# Shaping a minibinder against a PBECR4 domain

The surface this binder covers, on a PBECR4 domain-containing protein from Carnobacterium, has two parts: a C-terminal strand lined with aromatic and lysine side chains, and a neighbouring helical patch rich in histidines.

Target sequence: MEINCYADINFKALLDDYRHHFSGKLLIVETNYKALAEFSIVFNEKDLPHLMGWDKIMGKKKSAEFICGLIDKNQLTLESSKKHSRFNEAKKRMLNYNFIHDCFLHNTQNVCVMTKSMKPNPLNLDIVFYREGKREAVVLGLRKDLKSGLYVPTTLHNKNINCEYNRRARTKVNKTYWKL

Starting binder, 68 residues: MIKIKVKDFELMVDDNKNLYISQITDDKEILKKMYKIMEEAKKKLKEGKDPEKVLEEAMKEIKKVLGV

Modelled complex:
Amino acid sequence: MEINCYADINFKALLDDYRHHFSGKLLIVETNYKALAEFSIVFNEKDLPHLMGWDKIMGKKKSAEFICGLIDKNQLTLESSKKHSRFNEAKKRMLNYNFIHDCFLHNTQNVCVMTKSMKPNPLNLDIVFYREGKREAVVLGLRKDLKSGLYVPTTLHNKNINCEYNRRARTKVNKTYWKL
Amino acid sequence: MIKIKVKDFELMVDDNKNLYISQITDDKEILKKMYKIMEEAKKKLKEGKDPEKVLEEAMKEIKKVLGV
Repeated sequence: MEINCYADINFKALLDDYRHHFSGKLLIVETNYKALAEFSIVFNEKDLPHLMGWDKIMGKKKSAEFICGLIDKNQLTLESSKKHSRFNEAKKRMLNYNFIHDCFLHNTQNVCVMTKSMKPNPLNLDIVFYREGKREAVVLGLRKDLKSGLYVPTTLHNKNINCEYNRRARTKVNKTYWKL
Repeated sequence: MIKIKVKDFELMVDDNKNLYISQITDDKEILKKMYKIMEEAKKKLKEGKDPEKVLEEAMKEIKKVLGV
């Protein structure tokens, strides 16, 4: 599914796309960085409300499962959300949804940066994929789950161009492998 | 760990007989067929069949589904 403009946004279709391509799967990433030559990403649909900003519309006390349930019932939609004061934050994230496909399905975004040691690192991100456009960069942040050692897609947001990640050494993704 | 590569596609099996593929597709119907092929290959590996031959057969079936 491609989201190229506001008219393409459908919450149910977006959730179902993530379920079909990502949720429940593991991706092994091989890189040219010796200290992290290989890492694994795990995907779960419960990460999507925060990635898409649906939690900002619903408020912090609503679980990801509850939010996804409302989407499944067509009770949380573009139309029901468009007047919410934080709608534009969620809209911006959903317009960036294709970046997740670019990173992990199409492999057209194959450069990332290691961010764990950054100061400041207010989002506590361990790895970042980012791409600069004309006015803004789109940023997909991953956190390492310390218990499993697996990386989890955690944030999808925008930054102004010339962001702090430009100063980090580039890590090239050489290959990826999907565990099906 | 055993790998087999044809053009842009690579299959890999680890020491625990888990099966991996280097690319998947946006086409949901093609993806379902690929899952089925991978599950059959995984079953053959657990039955103790030759990993290289299992991967070669799976790749042949994946190429048919992709039209390559």

The binder's third strand pairs with the target's terminal strand, binder Ile21 hydrogen-bonding backbone to backbone with target Trp178. The following loop reaches target Leu105, and the binder's first helix runs past target His20, Lys25 and Leu180. All structures and outcomes here are computed predictions, untested by experiment. Each round alters the current lead, meaning the best design so far.

## Round 1: p.Met12Leu

The p.Met12Leu form of the binder is predicted to grip the target about as tightly as the starting design. Met12, on the binder's second strand, rests against target Tyr177. Leucine only grazes that ring, while binder Asp26 picks up contact with target Leu105. Methionine stays.

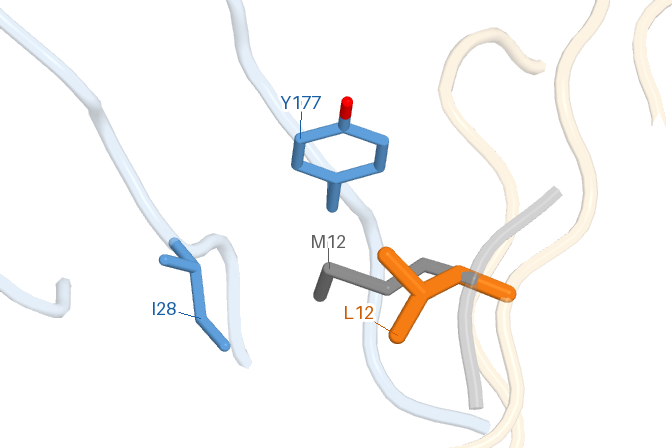
The p.Met12Leu change near target Ile28 and Tyr177, with the old side chain gray, the new one orange and target residues blue. Dashes in these pictures mark polar contacts in a single prediction; some don't hold up in repeat predictions, and the text doesn't count them.

## Round 2: p.Tyr20Gln

Built from the current lead, the p.Tyr20Gln variant is modelled as the weaker binder. Tyr20, on the binder's pairing strand, lies across target Ile28, Tyr177, Trp178 and Lys179. With glutamine, the binder cannot be placed reliably, probably because a flexible amide is a poor substitute for a broad ring on this surface. Tyrosine stays.

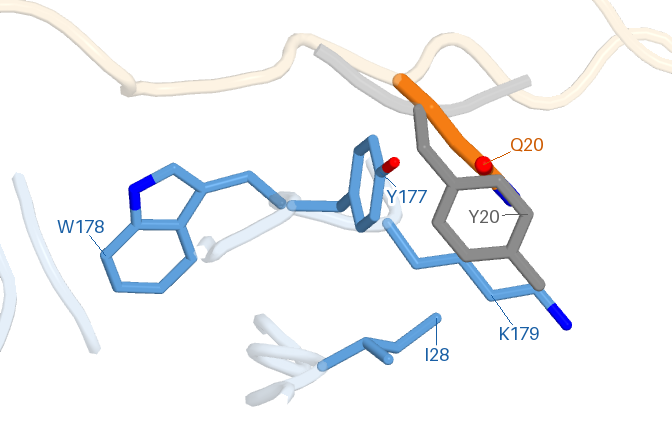
The p.Tyr20Gln change beside target Ile28, Tyr177, Trp178 and Lys179.

## Round 3: p.Leu19Tyr/p.Tyr20Gly

The p.Leu19Tyr/p.Tyr20Gly substitutions reduce predicted affinity for the target. Binder Leu19 only brushes the target's last residues, whereas Tyr20 is well engaged, and the variant finds no convincing position. Losing the ring is the likelier cause, given round 2 and glycine's poor fit to strands, but the changes are not separated here. Neither is kept.

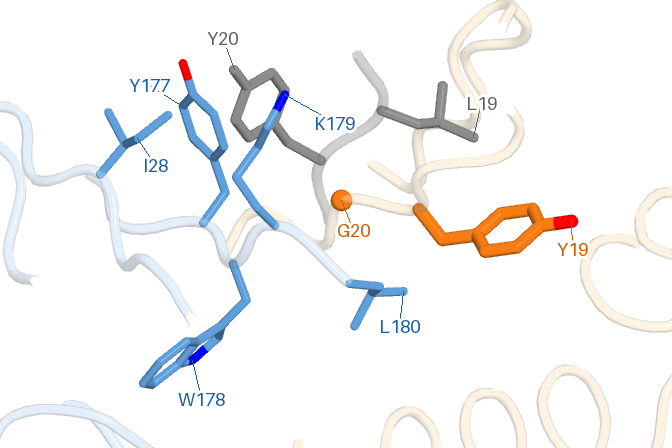
The p.Leu19Tyr/p.Tyr20Gly changes with target Ile28 and Tyr177 through Leu180.

## Round 4: p.Tyr35Trp

The binder is changed by p.Tyr35Trp, and modelled binding improves. On the binder's first helix, tyrosine hydrogen-bonds to target Lys25 and leans on both Lys25 and Leu180. Tryptophan gives up the bond but keeps the packing, which its larger ring may serve better.

Elsewhere, binder Asp26 gains contact with target Leu105, and binder Lys28 adds a backbone hydrogen bond to target His20 and packing against His21. Binder Glu10 and Ile21 lose their packing against target Tyr177 and Leu180, respectively. This variant becomes the current lead.

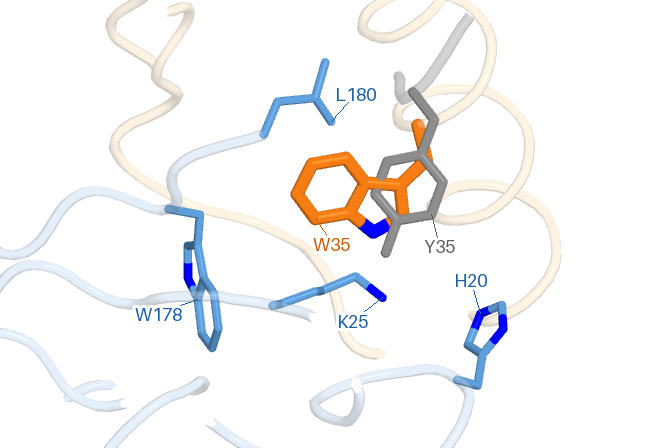
The p.Tyr35Trp change among target His20, Lys25, Trp178 and Leu180.

## Round 5: p.Lys28Asn

Predicted binding by the p.Lys28Asn variant resembles that of the current lead. Lys28, early in the binder's helix, lies along target Asp17, His20 and His21. The shorter asparagine engages only His21, adding a hydrogen bond to it. Binder Trp35 gains target Trp178, while binder Asp26 loses its contacts with target His21 and Leu105. The exchanges seem to balance, and lysine remains.

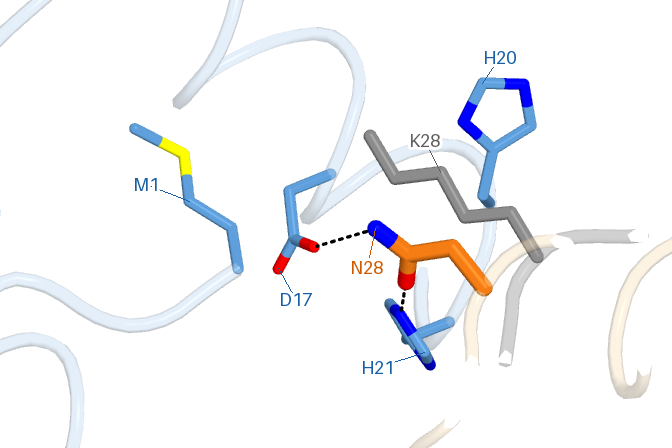
The p.Lys28Asn change near target Asp17, His20 and His21.

## Round 6: p.Met38Gln

The p.Met38Gln form is expected to grip the target far less tightly. Binder Met38 sits against Leu180, the target's last residue, and the variant has no dependable docked arrangement. Glutamine is similar in size, so the likely trouble is polarity in a hydrophobic spot, perhaps also unsettling the binder's own packing. The change is dropped.

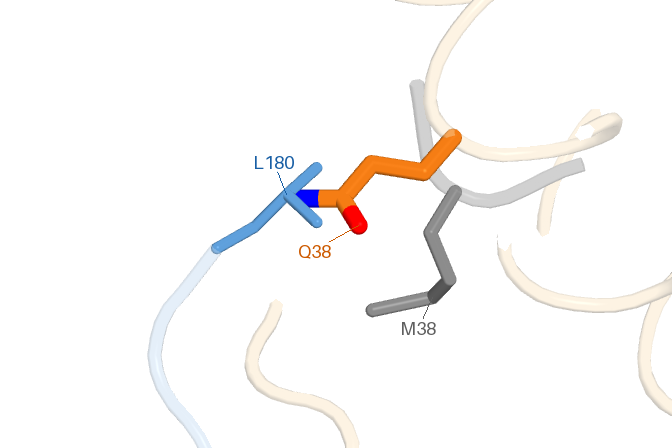
The p.Met38Gln change beside target Leu180, with the variant superimposed on the earlier design's pose.

## Round 7: p.Lys42Arg

The p.Lys42Arg variant is computed to be neither appreciably stronger nor weaker than the current lead. Binder Lys42, a turn further along the helix, touches target Leu180 and hydrogen-bonds to its backbone. Arginine keeps only the packing, suggesting that this bond contributes little. Lysine is retained.

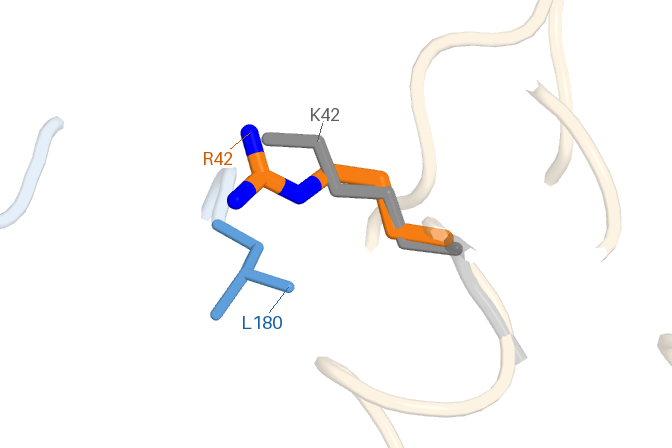
The p.Lys42Arg change next to target Leu180.

## Round 8: p.Lys28Arg/p.Leu31His

The p.Lys28Arg/p.Leu31His substitutions greatly enhance predicted affinity. Binder Arg28 preserves the backbone hydrogen bond and packing with target His20 and forms a salt bridge with target Asp17. Binder His31 nestles against target His20 and His21 as leucine does, and also hydrogen-bonds to target Lys25.

Binder Leu19 and Trp35 gain packing against target Leu180 and Trp178, respectively, while binder Ile24 and Asp26 let go of target Leu105. Side chains that both pack and hydrogen-bond plausibly suit this polar patch, though neither change can be credited alone. Both enter the current lead.

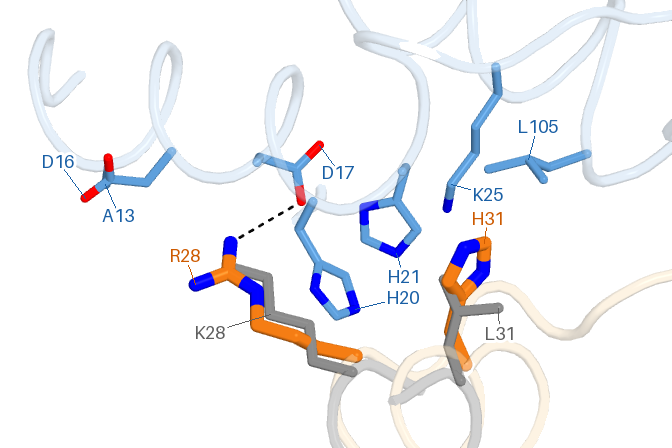
The p.Lys28Arg/p.Leu31His changes with target Asp17, His20, His21 and Lys25.

## Round 9: p.Met12Ala/p.Trp35Tyr

The binder is changed by p.Met12Ala/p.Trp35Tyr, and what follows is a large predicted loss of binding. Binder Ala12 no longer reaches target Tyr177, and binder Tyr35 keeps target Lys25 and Leu180 but loses Trp178. Binder Leu19 comes off target Leu180 and Arg28 loses its bond to target His20, although binder Ile24 regains target Leu105. Round 4 suggests the smaller ring explains part of the loss; alanine's share is unknown. Both changes are discarded.

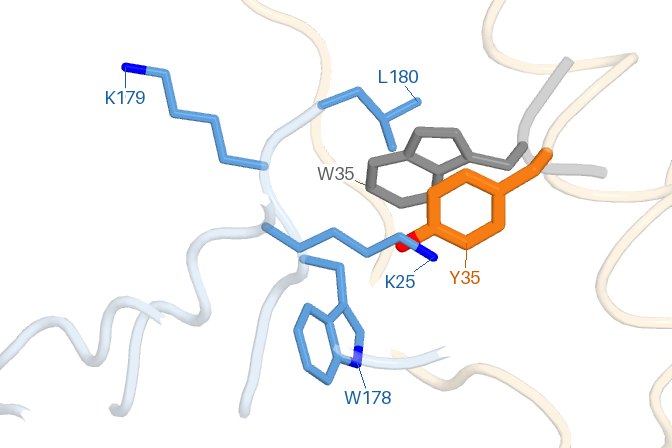
The p.Trp35Tyr change with target Lys25, Trp178, Lys179 and Leu180.

## Round 10: p.Ile24Met/p.Glu39Leu

Modelled binding by the p.Ile24Met/p.Glu39Leu variant surpasses that of the current lead. In the binder's loop, methionine rests on target Trp178 just as isoleucine does. On its helix, Glu39 hardly reaches target Leu180, whereas leucine packs against it. Extra hydrophobic cover for Leu180 is an attractive explanation, but methionine may contribute too. Both changes go forward, although binder Asp26 loses a hydrogen bond to target His101.

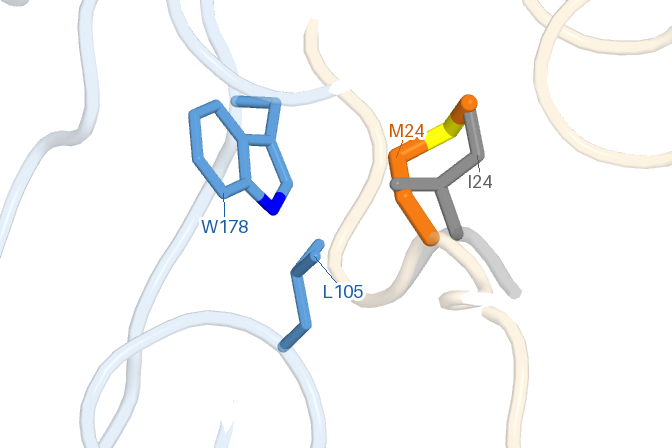
The p.Ile24Met change near target Leu105 and Trp178.

## Round 11: p.Asp26Ser

The p.Asp26Ser form is predicted to grip the target more tightly. Asp26, in the binder's loop, has a backbone hydrogen bond to target His21 and both touches and hydrogen-bonds to target His106. Serine keeps all this and restores the bond to target His101. A small, neutral hydroxyl may fit between the histidines more comfortably than a carboxylate. Ser26 joins the current lead.

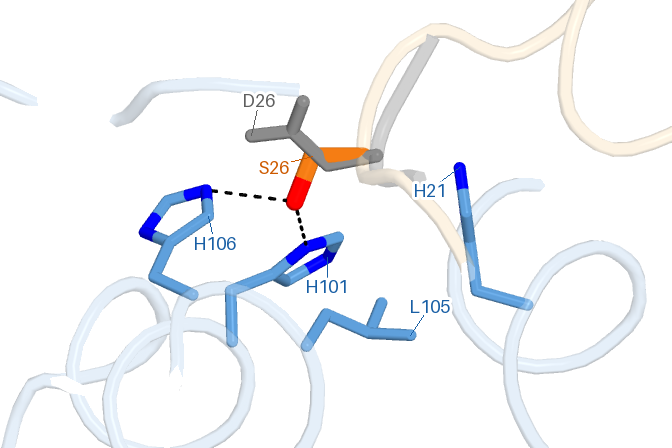
The p.Asp26Ser change among target His21, His101, Leu105 and His106.

## Round 12: p.Gln23Lys/p.Asp27Asn

Built from the current lead, the p.Gln23Lys/p.Asp27Asn variant is modelled as about equally strong. Both loop positions remain peripheral: binder residue 23 skims target Asn107 and Trp178, and binder residue 27 skims target His21. A salt bridge appears between binder Glu10 and target Lys175 without evident benefit. Neither change is adopted.

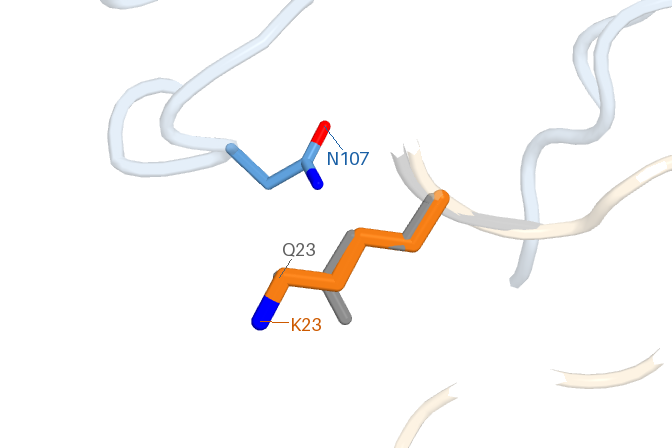
The p.Gln23Lys change beside target Asn107.

## Round 13: p.Lys32Ala

The p.Lys32Ala substitution is essentially neutral for predicted affinity. Binder Lys32 leans on target His20, while alanine makes no lasting contact. The lysine may be dispensable because binder Arg28 and His31 already cover that histidine. The current lead stands.

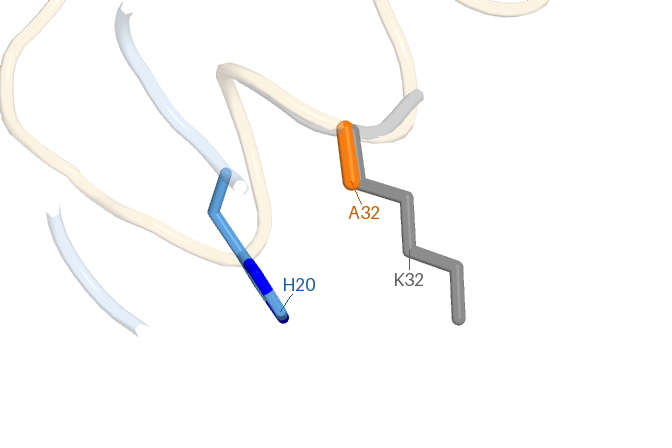
The p.Lys32Ala change next to target His20.

## Round 14: p.Met38Leu

The binder is changed by p.Met38Leu, with no net effect on computed binding. Leucine takes over methionine's contact with target Leu180. Set beside the glutamine of round 6, this suggests that the position needs hydrophobic character more than a particular shape. Methionine stays.

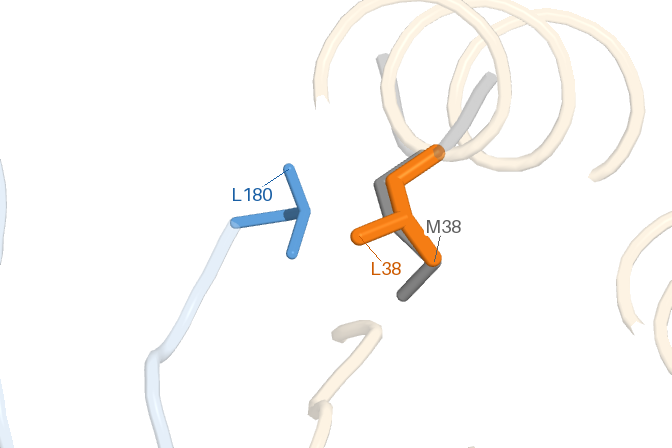
The p.Met38Leu change beside target Leu180.

## Round 15: p.Arg28Leu/p.His31Gln

Predicted binding by the p.Arg28Leu/p.His31Gln variant trails far behind that of the current lead. Binder Leu28 still touches target His20, but lacks arginine's backbone hydrogen bond there and its contact with target His21. Binder Gln31 only grazes those histidines and loses the bond to target Lys25. Binder Ser26 also parts from target His101 and His106, so the helix residues may together help position the loop. Both changes are rejected.

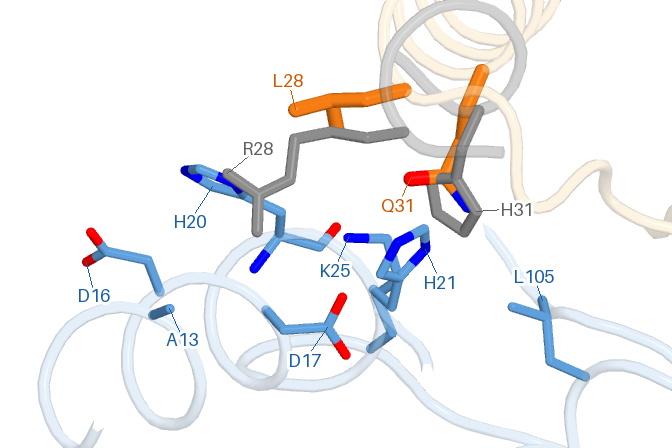
The p.Arg28Leu/p.His31Gln changes with target Asp17, His20, His21, Lys25 and Leu105.

## Round 16: p.Leu19Ala

The p.Leu19Ala form is expected to grip the target about as tightly as the current lead. Alanine loses leucine's packing against target Leu180 but preserves the hydrogen bond between their backbones, and binder Glu10 gains a salt bridge with target Lys175. The backbone seems to matter more than the side chain here. Leucine remains.

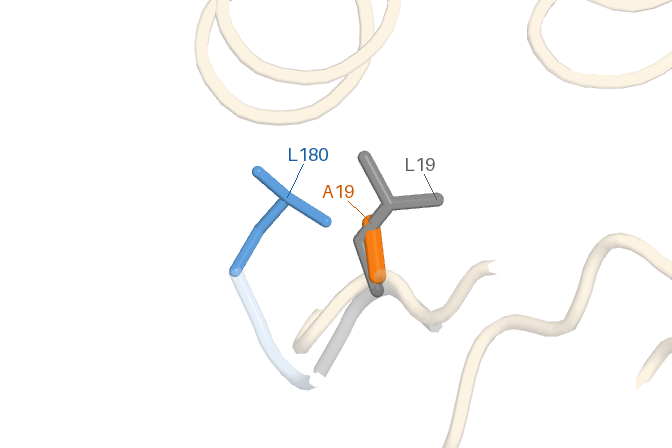
The p.Leu19Ala change near target Leu180.

## Round 17: p.Ser26Lys

The p.Ser26Lys variant is modelled as a much weaker binder than the current lead. Lysine still touches target His106 and finds a salt bridge with target Glu2, but the hydrogen bonds to target His21, His101 and His106 all disappear. It is probably too long for a network that serine, and to a degree aspartate, can satisfy. Serine stays.

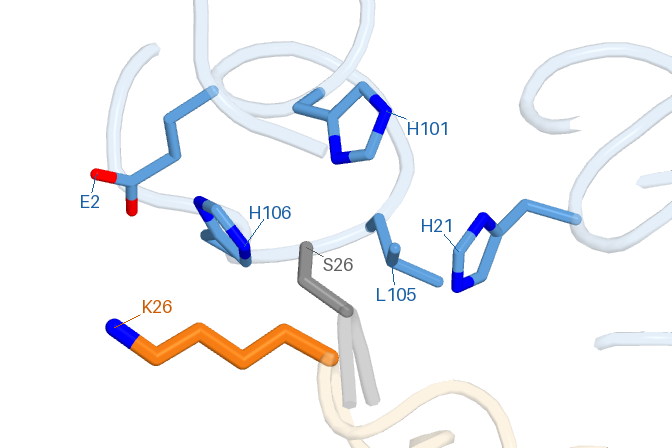
The p.Ser26Lys change with target Glu2, His21, His101 and His106.

## Round 18: p.Leu19Trp/p.Tyr20Trp

The p.Leu19Trp/p.Tyr20Trp substitutions sharply reduce predicted affinity. The contacts do not explain why: binder Trp19 retains the backbone bond and packing with target Leu180, binder Trp20 still covers target Ile28, Tyr177 and Lys179, and binder Glu10 gains a salt bridge with target Lys175. Such bulky neighbours might strain the strand, but that is conjecture. Neither is kept.

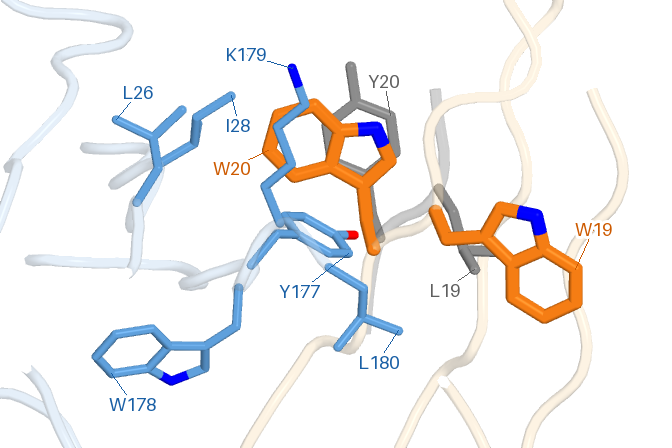
The p.Leu19Trp/p.Tyr20Trp changes with target Ile28 and Tyr177 through Leu180.

## What this target wants from a binder

The best design is the lead from round 11, carrying p.Ile24Met/p.Asp26Ser/p.Lys28Arg/p.Leu31His/p.Tyr35Trp/p.Glu39Leu. It is predicted to bind far better than the start, with a confidently modelled interface.

Final binder: MIKIKVKDFELMVDDNKNLYISQMTSDREIHKKMWKIMLEAKKKLKEGKDPEKVLEEAMKEIKKVLGV

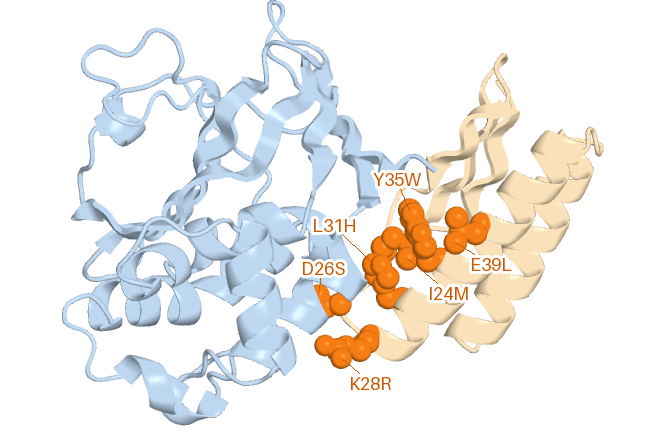
The whole final complex, with the target pale blue, the binder pale orange and side chains that differ from the start as orange spheres.

Along the target's terminal strand, the predictions favor backbone pairing through binder positions 19 and 21, with tyrosine at binder position 20 covering target Ile28, Tyr177 and Lys179. Around target Trp178 and Leu180, they favor hydrophobic cover from the binder: tryptophan at 35, methionine or leucine at 38, and Met24 with Leu39, which are tested only together.

At the histidine patch, they favor binder residues that combine close packing with hydrogen bonds. Small, polar Ser26 fits among target His21, His101 and His106, while the binder's Arg28 and His31 together cover target His20 and His21 and reach Lys25.

The binder changes to avoid, on these predictions, are glutamine at 20 or 38 and lysine at 26, along with the pairs Tyr19 and Gly20, Trp19 and Trp20, Ala12 and Tyr35, and Leu28 and Gln31. Binder positions 23, 27, 32 and 42 tolerate the changes tried. An added salt bridge is no assurance of better modelled binding, and the favored designs keep both the hydrophobic packing and the hydrogen bonds to the target's histidines.